# Substitutions in a minibinder against a Streptomyces CBS domain-containing protein

The target is a CBS domain-containing protein from Streptomyces.

Target sequence: MERQPGEIHDEQVLARTVADVMRTAAVTIAVDETVLVAWELLQRSGSRHLPVVRPDGRCAGLLDRADVAVACAAPAASLSGLRVDELLPGRRPALVHAEQTVRHAADLMTYTETDALPVLDEDGCLAGVLTAADIVAALADHPAQKGPADIRPQAPPTVLPGPPPRRGYRGTAVP

Starting binder sequence: MTSKELYRKHSKAAKEVKDAKALKKLFDDFMNSDLSDDFKLAFVGYFIIEPKDILKDYPELLEELKKTYKELQQ

Backbone model:
């Protein structure tokens, strides 16, 4: 029984390594950094997930953009003290190794009910992130969307465009 | 033996195992290895997911593997 061309393509994609499909970890944040900085980094990158790293380069987890946005809605008095590690679930994330297959990663996403996995290199340090969207893009024969250019590690907070302005947009012409 | 070579050795052996006793032994040997907990967590999902034909008939072993996965996450 011969396979259809689309089935051969899908099997070839699923047999590729995670390293071949993933996004490199272009933007990360330290566990002891503030949630406000996490929000800035997510806004600049446009990503749904922000990898969190320990001082030794190992992954502590992934921050979901929605969870960071909810945390940023906290009262301003408490917000400056809110740290990234407080948003993490207090357990290690589901992880894949860069040399595991895309098929394994997709099965693990299903098993863990997650849509993104941190990817480890041979030293156990974060190498990148594989998202369900990356797998879908590869299966649809599209290149994965590339993230923004690398942001330097531990870049100082930039004054954000930030959350939407609270007021000042009522019928005023854009400056 | 490098961590990468050790990982690949156990991964290949897990694909070739044919019964639950052998799978359990292989998993225990892997867990006693010098790999970091992060490496172990990344690979333990393999033991749960990839040997599906064996685990389908041995739900008690599957539950033990899932419990170990959650313990590694602690």
């Amino acid at each position: 029984m011969e396979r259809q061309p689309g089935e051969i393509h899908d099997e070839q994609v699923l047999a590729r390594t995670v390293a071949d499909v993933m996004r490199t970890a272009a933007v990360t944040i330290a566990v002891d950094e503030t949630v406000l900085v996490a929000w800035e980094l997510l806004q600049r990158s446009g990503s749904r997930h922000l990898p969190v790293v320990r001082p030794d380069g190992r992954c502590a987890g992934l921050l979901d953009r929605a969870d960071v946005a909810v945390a940023c809605a906290a009262p301003a008095a408490s917000l400056s003290g809110l740290r990234v590690d407080e948003l993490l679930p207090g357990r290690r994330p589901a992880l894949v190794h860069a040399e595991q297959t895309v098929r394994h990663a997709a099965d693990l996403m299903t098993y863990t009910e997650t849509d993104a996995l941190p990817v480890l290199d041979e030293d156990g340090c974060l190498a990148g992130v594989l998202t369900a969207a990356d797998i879908v893009a590869a299966l649809a024969d599209h290149p994965a969307q590339k993230g923004p250019a690398d942001i330097r590690p531990q870049a100082p907070p930039t004054v954000l465009p930030g959350p939407p302005p609270r007021r000042g947009y009522r019928g005023t012409a854009v400056p | 033996m490098t961590s990468k070579e050790l990982y690949r050795k156990h991964s290949k052996a897990a694909k070739e195992v044919k019964d639950a006793k052998a799978l359990k032994k292989l998993f225990d040997d892997f867990m006693n290895s010098d790999l970091s907990d992060d490496f172990k967590l990344a690979f333990v999902g393999y033991f749960i997911i990839e040997p599906k034909d064996i685990l389908k008939d041995y739900p008690e072993l599957l539950e033990e593997l899932k419990k170990t996965y959650k313990e590694l996450q602690q």

All structures and changes in binding described here are computational predictions, and none has been checked by measurement.

## Helices 5 and 1 against the target's loops

The first trial makes Q73Y in binder helix 5. Q73 lies against target R91 and hydrogen-bonds to the backbone of target R92 through both its main chain and its side chain. The variant's predicted grip on the target loosens, so the starting sequence remains the working design. The variant cannot be placed reliably on the target, but a rigid tyrosine ring probably fails to reproduce the hydrogen bond of the glutamine amide.

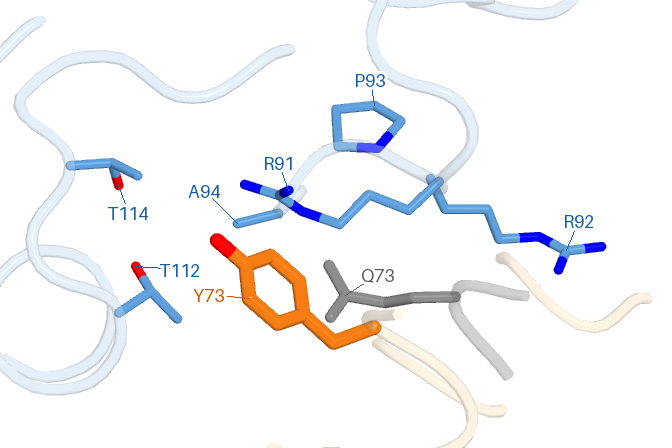
Q73Y near target R91, R92 and T112, with the old side chain in gray, the new one in orange and target residues in blue. The close-ups each come from a single predicted structure, whose polar contacts are dashed; the text counts only contacts that most of the models share.

Y7Q replaces a helix 1 tyrosine that rests against target Q100. The computed verdict is beneficial, and Y7Q enters the working design. Q7 only grazes target E99 and Q100. Elsewhere, binder D38 gains a salt bridge to target R58 and binder F43 meets target H97 and Q100, while binder L72 loses its backbone hydrogen bond to target R92. The benefit may come from a reseating of helix 3 more than from the glutamine itself.

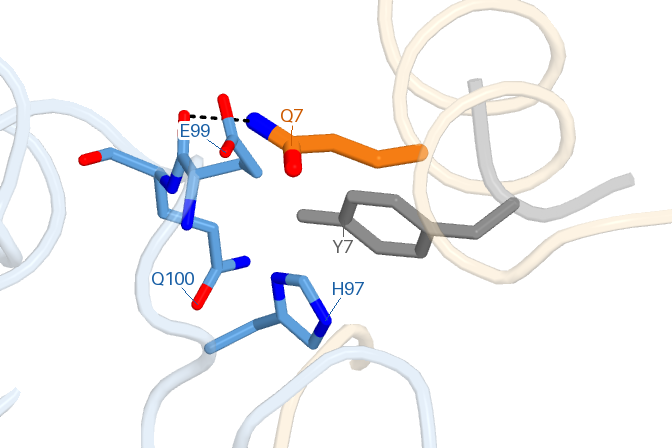
Y7Q beside target H97, E99 and Q100.

## Helix 3 and the loop that follows it

Consider L41A, which shortens a helix 3 leucine in contact with target R92 and L95. Relative to the working design, predicted affinity is sharply lowered, and L41 stays. No dependable model of the complex emerges. Alanine is probably too short to cover target L95 and the aliphatic stem of R92.

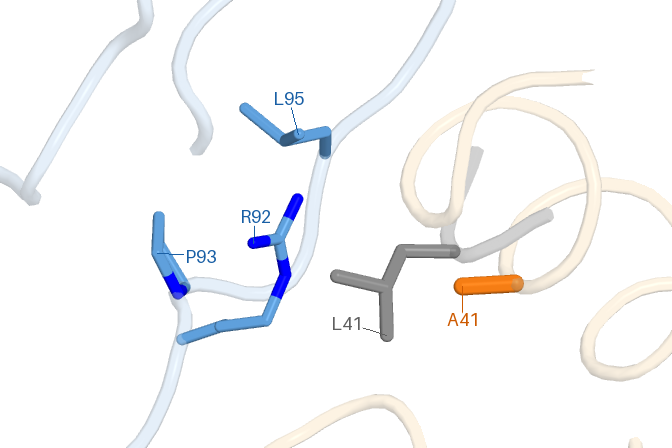
L41A with target R92, P93 and L95.

E50A removes a carboxylate that hydrogen-bonds to target H104 from the loop after helix 3. The binder with E50A is predicted to underperform the working design by a wide margin and is set aside. Its position on the target is uncertain, though loss of the polar contact with the histidine is a plausible cause.

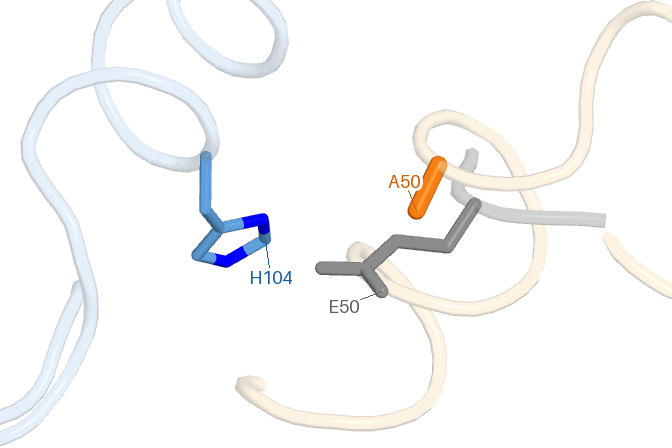
E50A next to target H104.

A42V enlarges a helix 3 alanine that touches target L95 and V96 and forms a backbone hydrogen bond with target Q100. With A42V in place, the modelled binder appears to outbind the working design, and the substitution is kept. V42 contacts the same two hydrophobic residues and likely fills the space beside them more completely. Binder I49 now reaches target H104, and binder L72 recovers its hydrogen bond to target R92. Binder F43 leaves target H97 and Q100, and binder E50 comes close to the like charge of target D107.

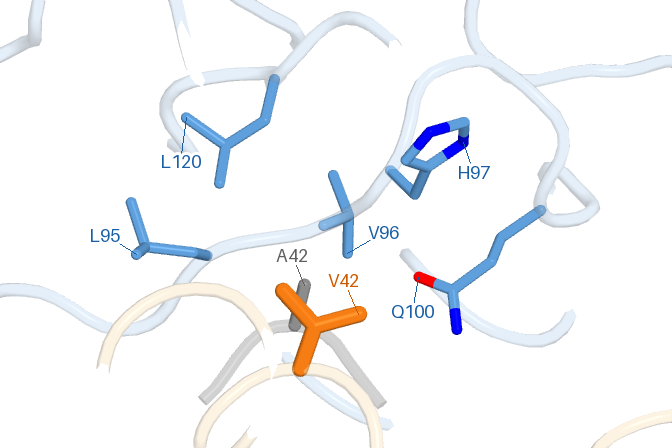
A42V among target L95, V96, H97, Q100 and L120.

## Contacts around target R92 and the H104 helix

L72R puts a positive charge in helix 5, where L72 makes a backbone hydrogen bond to target R92. When this substitution is made, predicted binding goes down steeply, so leucine is retained. The complex cannot be modelled with confidence, and repulsion from target R91 and R92 is only a possible explanation.

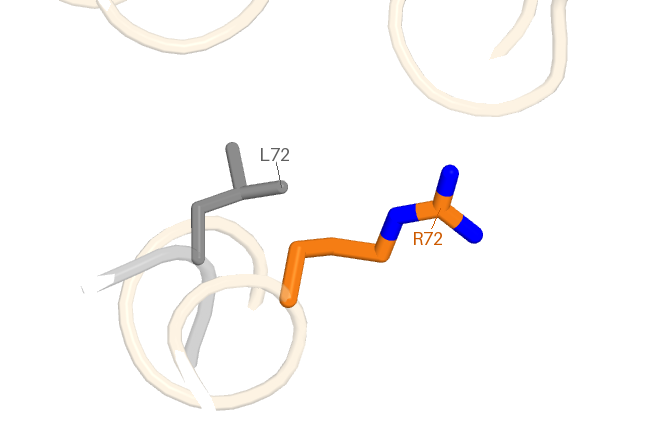
L72R, with the variant overlaid on the earlier design's pose and no target residue close enough to draw.

K52S replaces the helix 4 lysine that forms a salt bridge with target D107. The computed grip on the target loosens greatly, and K52 stays. Serine finds no lasting partner. Binder Y46 and E50 also lose their contacts with target H104, and binder L41 parts from target R92, which suggests that the lysine helps to position much of the interface.

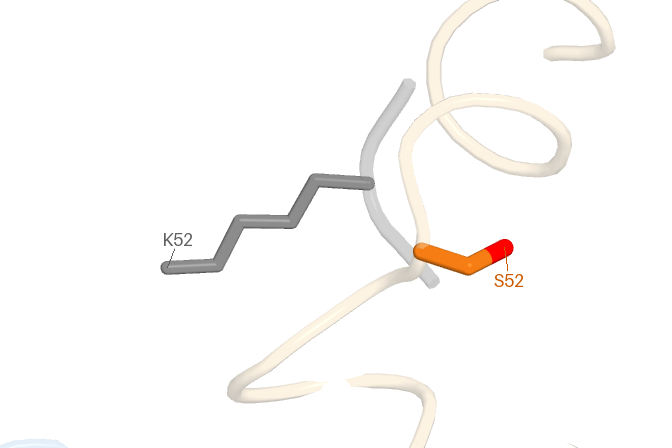
K52S, with the earlier binder overlaid on the new pose and no target residue close enough to draw.

D38H alters a helix 3 aspartate that forms salt bridges with target R58 and R92 and touches target L95. The predicted effect is strongly detrimental, and the substitution is dropped. No reliable bound arrangement is found. A mostly neutral histidine presumably cannot balance the arginines as a carboxylate does.

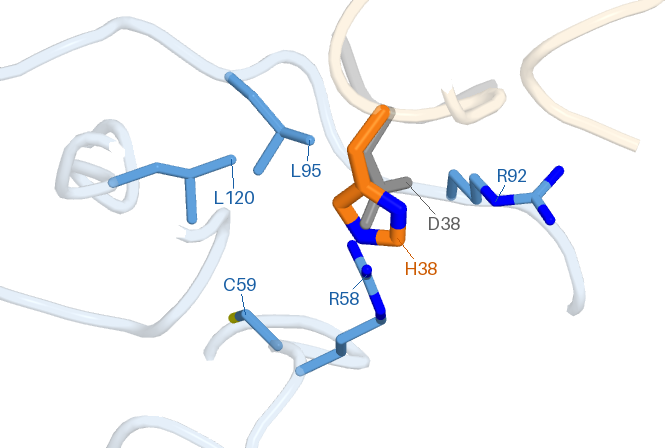
D38H near target R58, R92 and L95.

Consider E50L, at the loop glutamate that hydrogen-bonds to target H104 but also sits near the negative charge of target D107. Expected affinity falls far below that of the working design, which keeps E50. The variant's placement is unresolved. Since small and large nonpolar replacements both fare badly, the glutamate's polar character seems to be worth more than relief from the nearby charge.

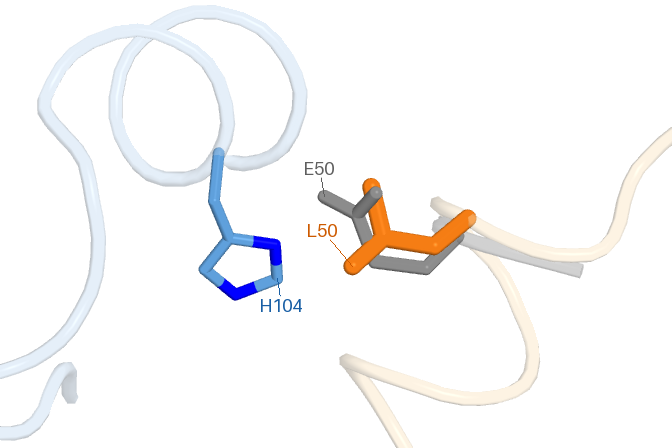
E50L beside target H104, with the variant overlaid on the earlier design's pose.

I49V trims one carbon from a helix 3 isoleucine that lies against target H104, D107, L108 and Y111. The binder with I49V is predicted to outbind the working design by a wide margin and takes its place. V49 keeps all of these partners except H104. In helix 1, binder K4 and R8 gain salt bridges to target D123 and E122, respectively. The smaller branched side chain may let the binder settle so that these distant charges can pair.

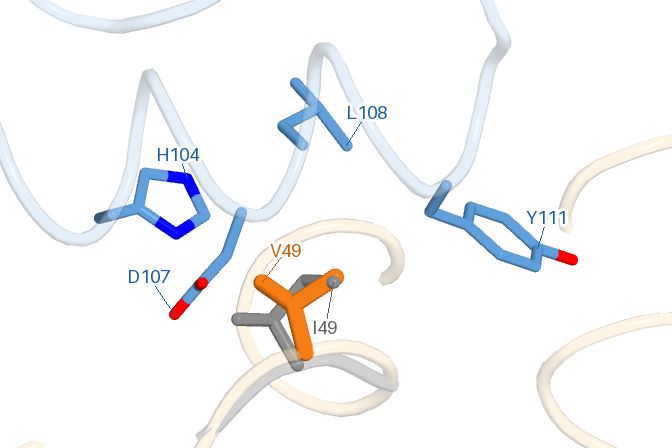
I49V against target H104, D107, L108 and Y111.

## The target's H97 and acidic loop

Q7W introduces an indole in helix 1, where Q7 by now touches target E122 and hydrogen-bonds to its backbone. With Q7W in place, the binder appears in the prediction to outbind the working design, and tryptophan is carried forward. W7 lies against target H97 and E122 and hydrogen-bonds to H97. Binder F39 gains contact with target L120, while binder K4 loses its salt bridge to target D123. Tyrosine ranks below glutamine in the earlier background, so the gain likely reflects the indole's particular shape and hydrogen bond more than aromatic character alone.

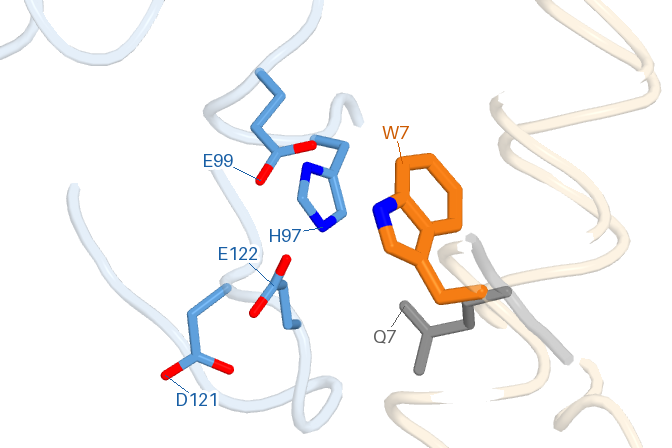
Q7W with target H97, E99, D121 and E122.

F39R replaces a helix 3 phenylalanine nestled among target H97, L120, E122, D123 and G124. With this change, computed binding goes down, and F39 is retained. R39 hydrogen-bonds to the backbone of target E122 and touches D123, but forms no salt bridge with either. Binder K4 pairs with target D123 again, and binder D37 meets target R92. These gains apparently do not repay the loss of the ring's broad contact.

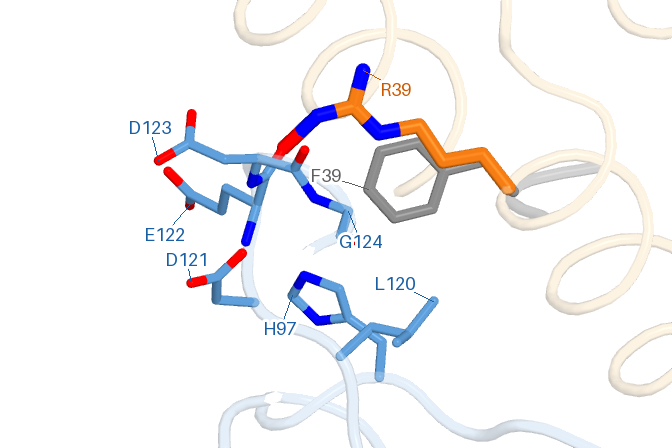
F39R among target H97, L120, E122, D123 and G124.

## The surface around target R58, R92 and L95

L72E places a negative charge at the helix 5 leucine whose backbone hydrogen-bonds to target R92. The predicted grip loosens, and the working design is unchanged. E72 keeps the hydrogen bond and adds a salt bridge to the same arginine, so the contacts do not explain the result. Because both charges are disfavored here, leucine may help to hold helix 5 in place within the binder.

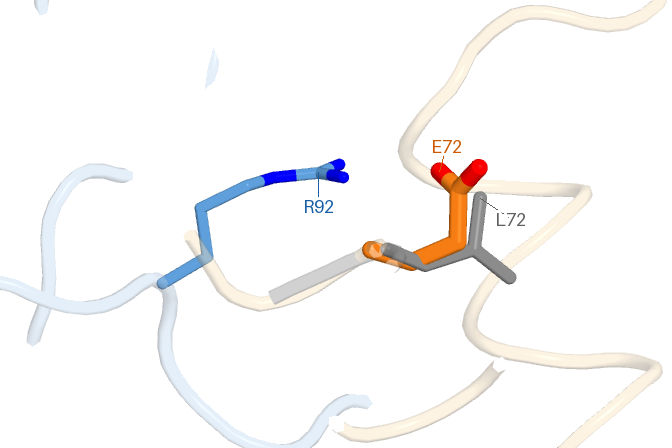
L72E next to target R92.

S36Y enlarges a serine in the loop before helix 3 that has no consistent contact with the target. The computed effect is inconsequential, and serine stays. Y36 rests against target R58 and hydrogen-bonds to it, binder K4 pairs with target D123, and binder L41 reaches target L95. Contacts at this edge may gain only about as much as they cost in lost flexibility and hydration.

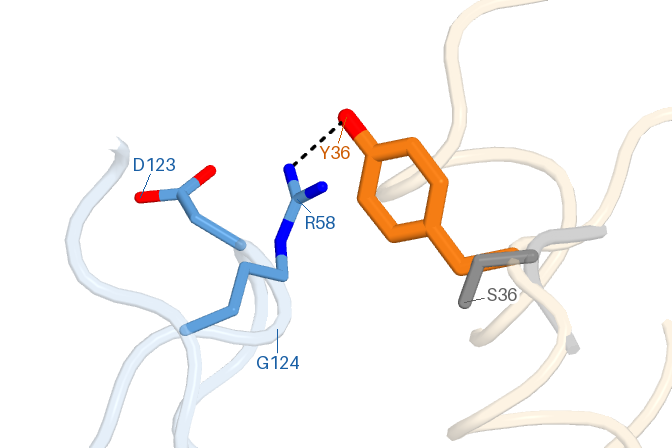
S36Y near target R58, D123 and G124.

Consider V42G, which removes the helix 3 side chain that meets target L95 and V96. Predicted affinity is greatly lowered, so V42 remains. Glycine only brushes target L95, H97 and Q100. Binder W7 loses its hydrogen bond to target H97 and binder F39 leaves target L120, although binder W7, R8 and D38 pick up other contacts. The order of valine over alanine, with glycine well below valine, suggests a need for hydrophobic bulk, and glycine may also destabilize the helix.

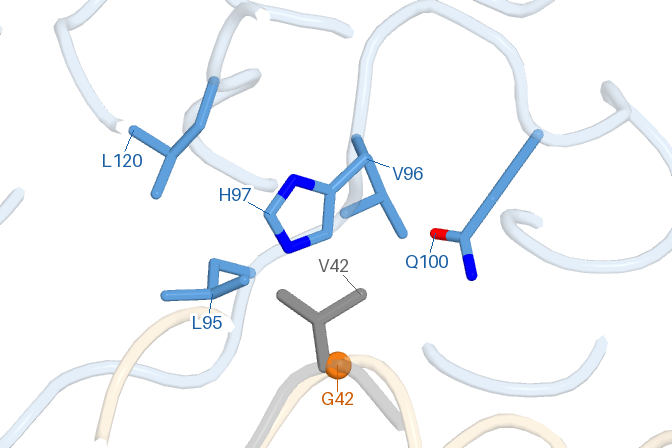
V42G among target L95, V96, H97, Q100 and L120.

D38F puts an aromatic ring in place of the aspartate that bridges target R58 and R92 and touches L95. The binder with D38F is expected to underperform the working design severely and is not kept. F38 touches the same target residues but cannot form salt bridges. Binder L41 and V49 gain contact with target L95 and H104, respectively, while binder F39 loses target L120. Together with D38H, this points to negative charge as the main requirement here.

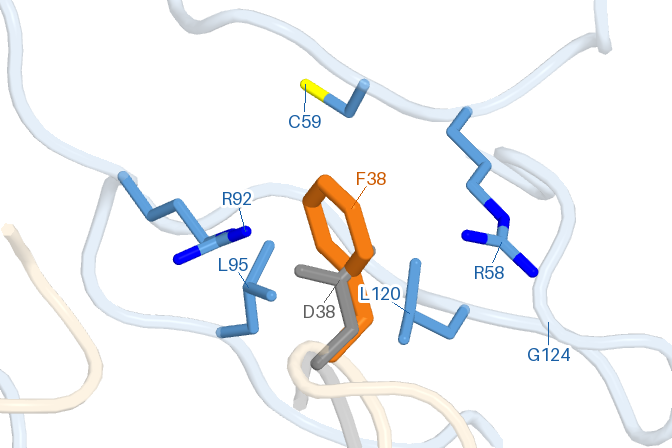
D38F near target R58, R92, L95 and L120.

S36Q offers a longer polar side chain at the loop serine, which lacks a stable partner on the target. With S36Q in place, the modelled binder appears to match the working design, and the substitution is not adopted. Q36 hydrogen-bonds to the backbone of target D123, while binder D37 and L41 meet target R92 and L95, respectively. As with tyrosine, added contacts at this position seem to contribute little.

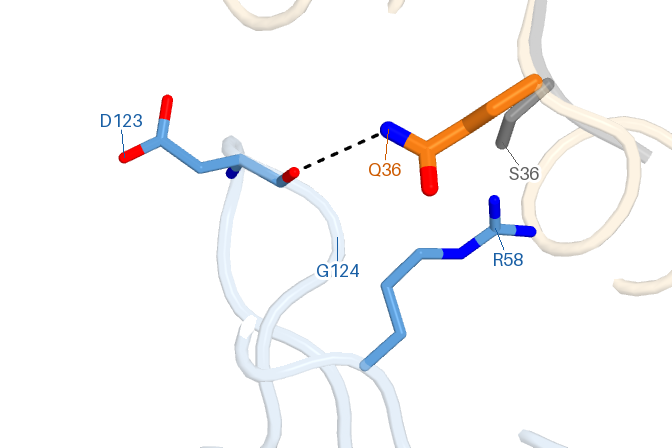
S36Q near target R58, D123 and G124.

## The interface as a whole

The best design of the series carries Y7W (by way of glutamine), A42V and I49V. It is predicted to bind far better than the starting design, and its interface is modelled with confidence.

Final binder sequence: MTSKELWRKHSKAAKEVKDAKALKKLFDDFMNSDLSDDFKLVFVGYFIVEPKDILKDYPELLEELKKTYKELQQ

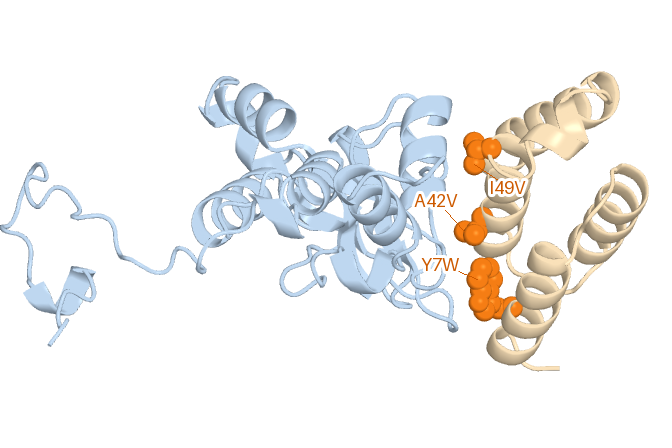
The final complex, with the target in pale blue, the binder in pale orange and the side chains that differ from the start as orange spheres.

The predictions favor a binder whose helix 3 carries the interface with closely fitted side chains. These are an aspartate at position 38 between target R58 and R92, a phenylalanine at 39 against target H97 and L120 and the adjoining acidic loop, and a leucine at 41 along target R92. Valine is preferred both at 42, over target L95 and V96, and at 49, against target D107, L108 and Y111. In helix 1, tryptophan at 7 suits target H97, with binder K4 and R8 beside target E122.

Around this core, the predictions favor keeping binder E50 next to target H104, and binder L72 and Q73 along target R92. They also favor lysine at 52, although its salt bridge to target D107 is not seen in the final model. The changes to avoid are shrinking binder positions 41 or 42, removing the charge at 38, 50 or 52, introducing charge at 39 or 72, and placing tyrosine at 73. Position 36 tolerates larger polar side chains, but their extra contacts bring no predicted gain.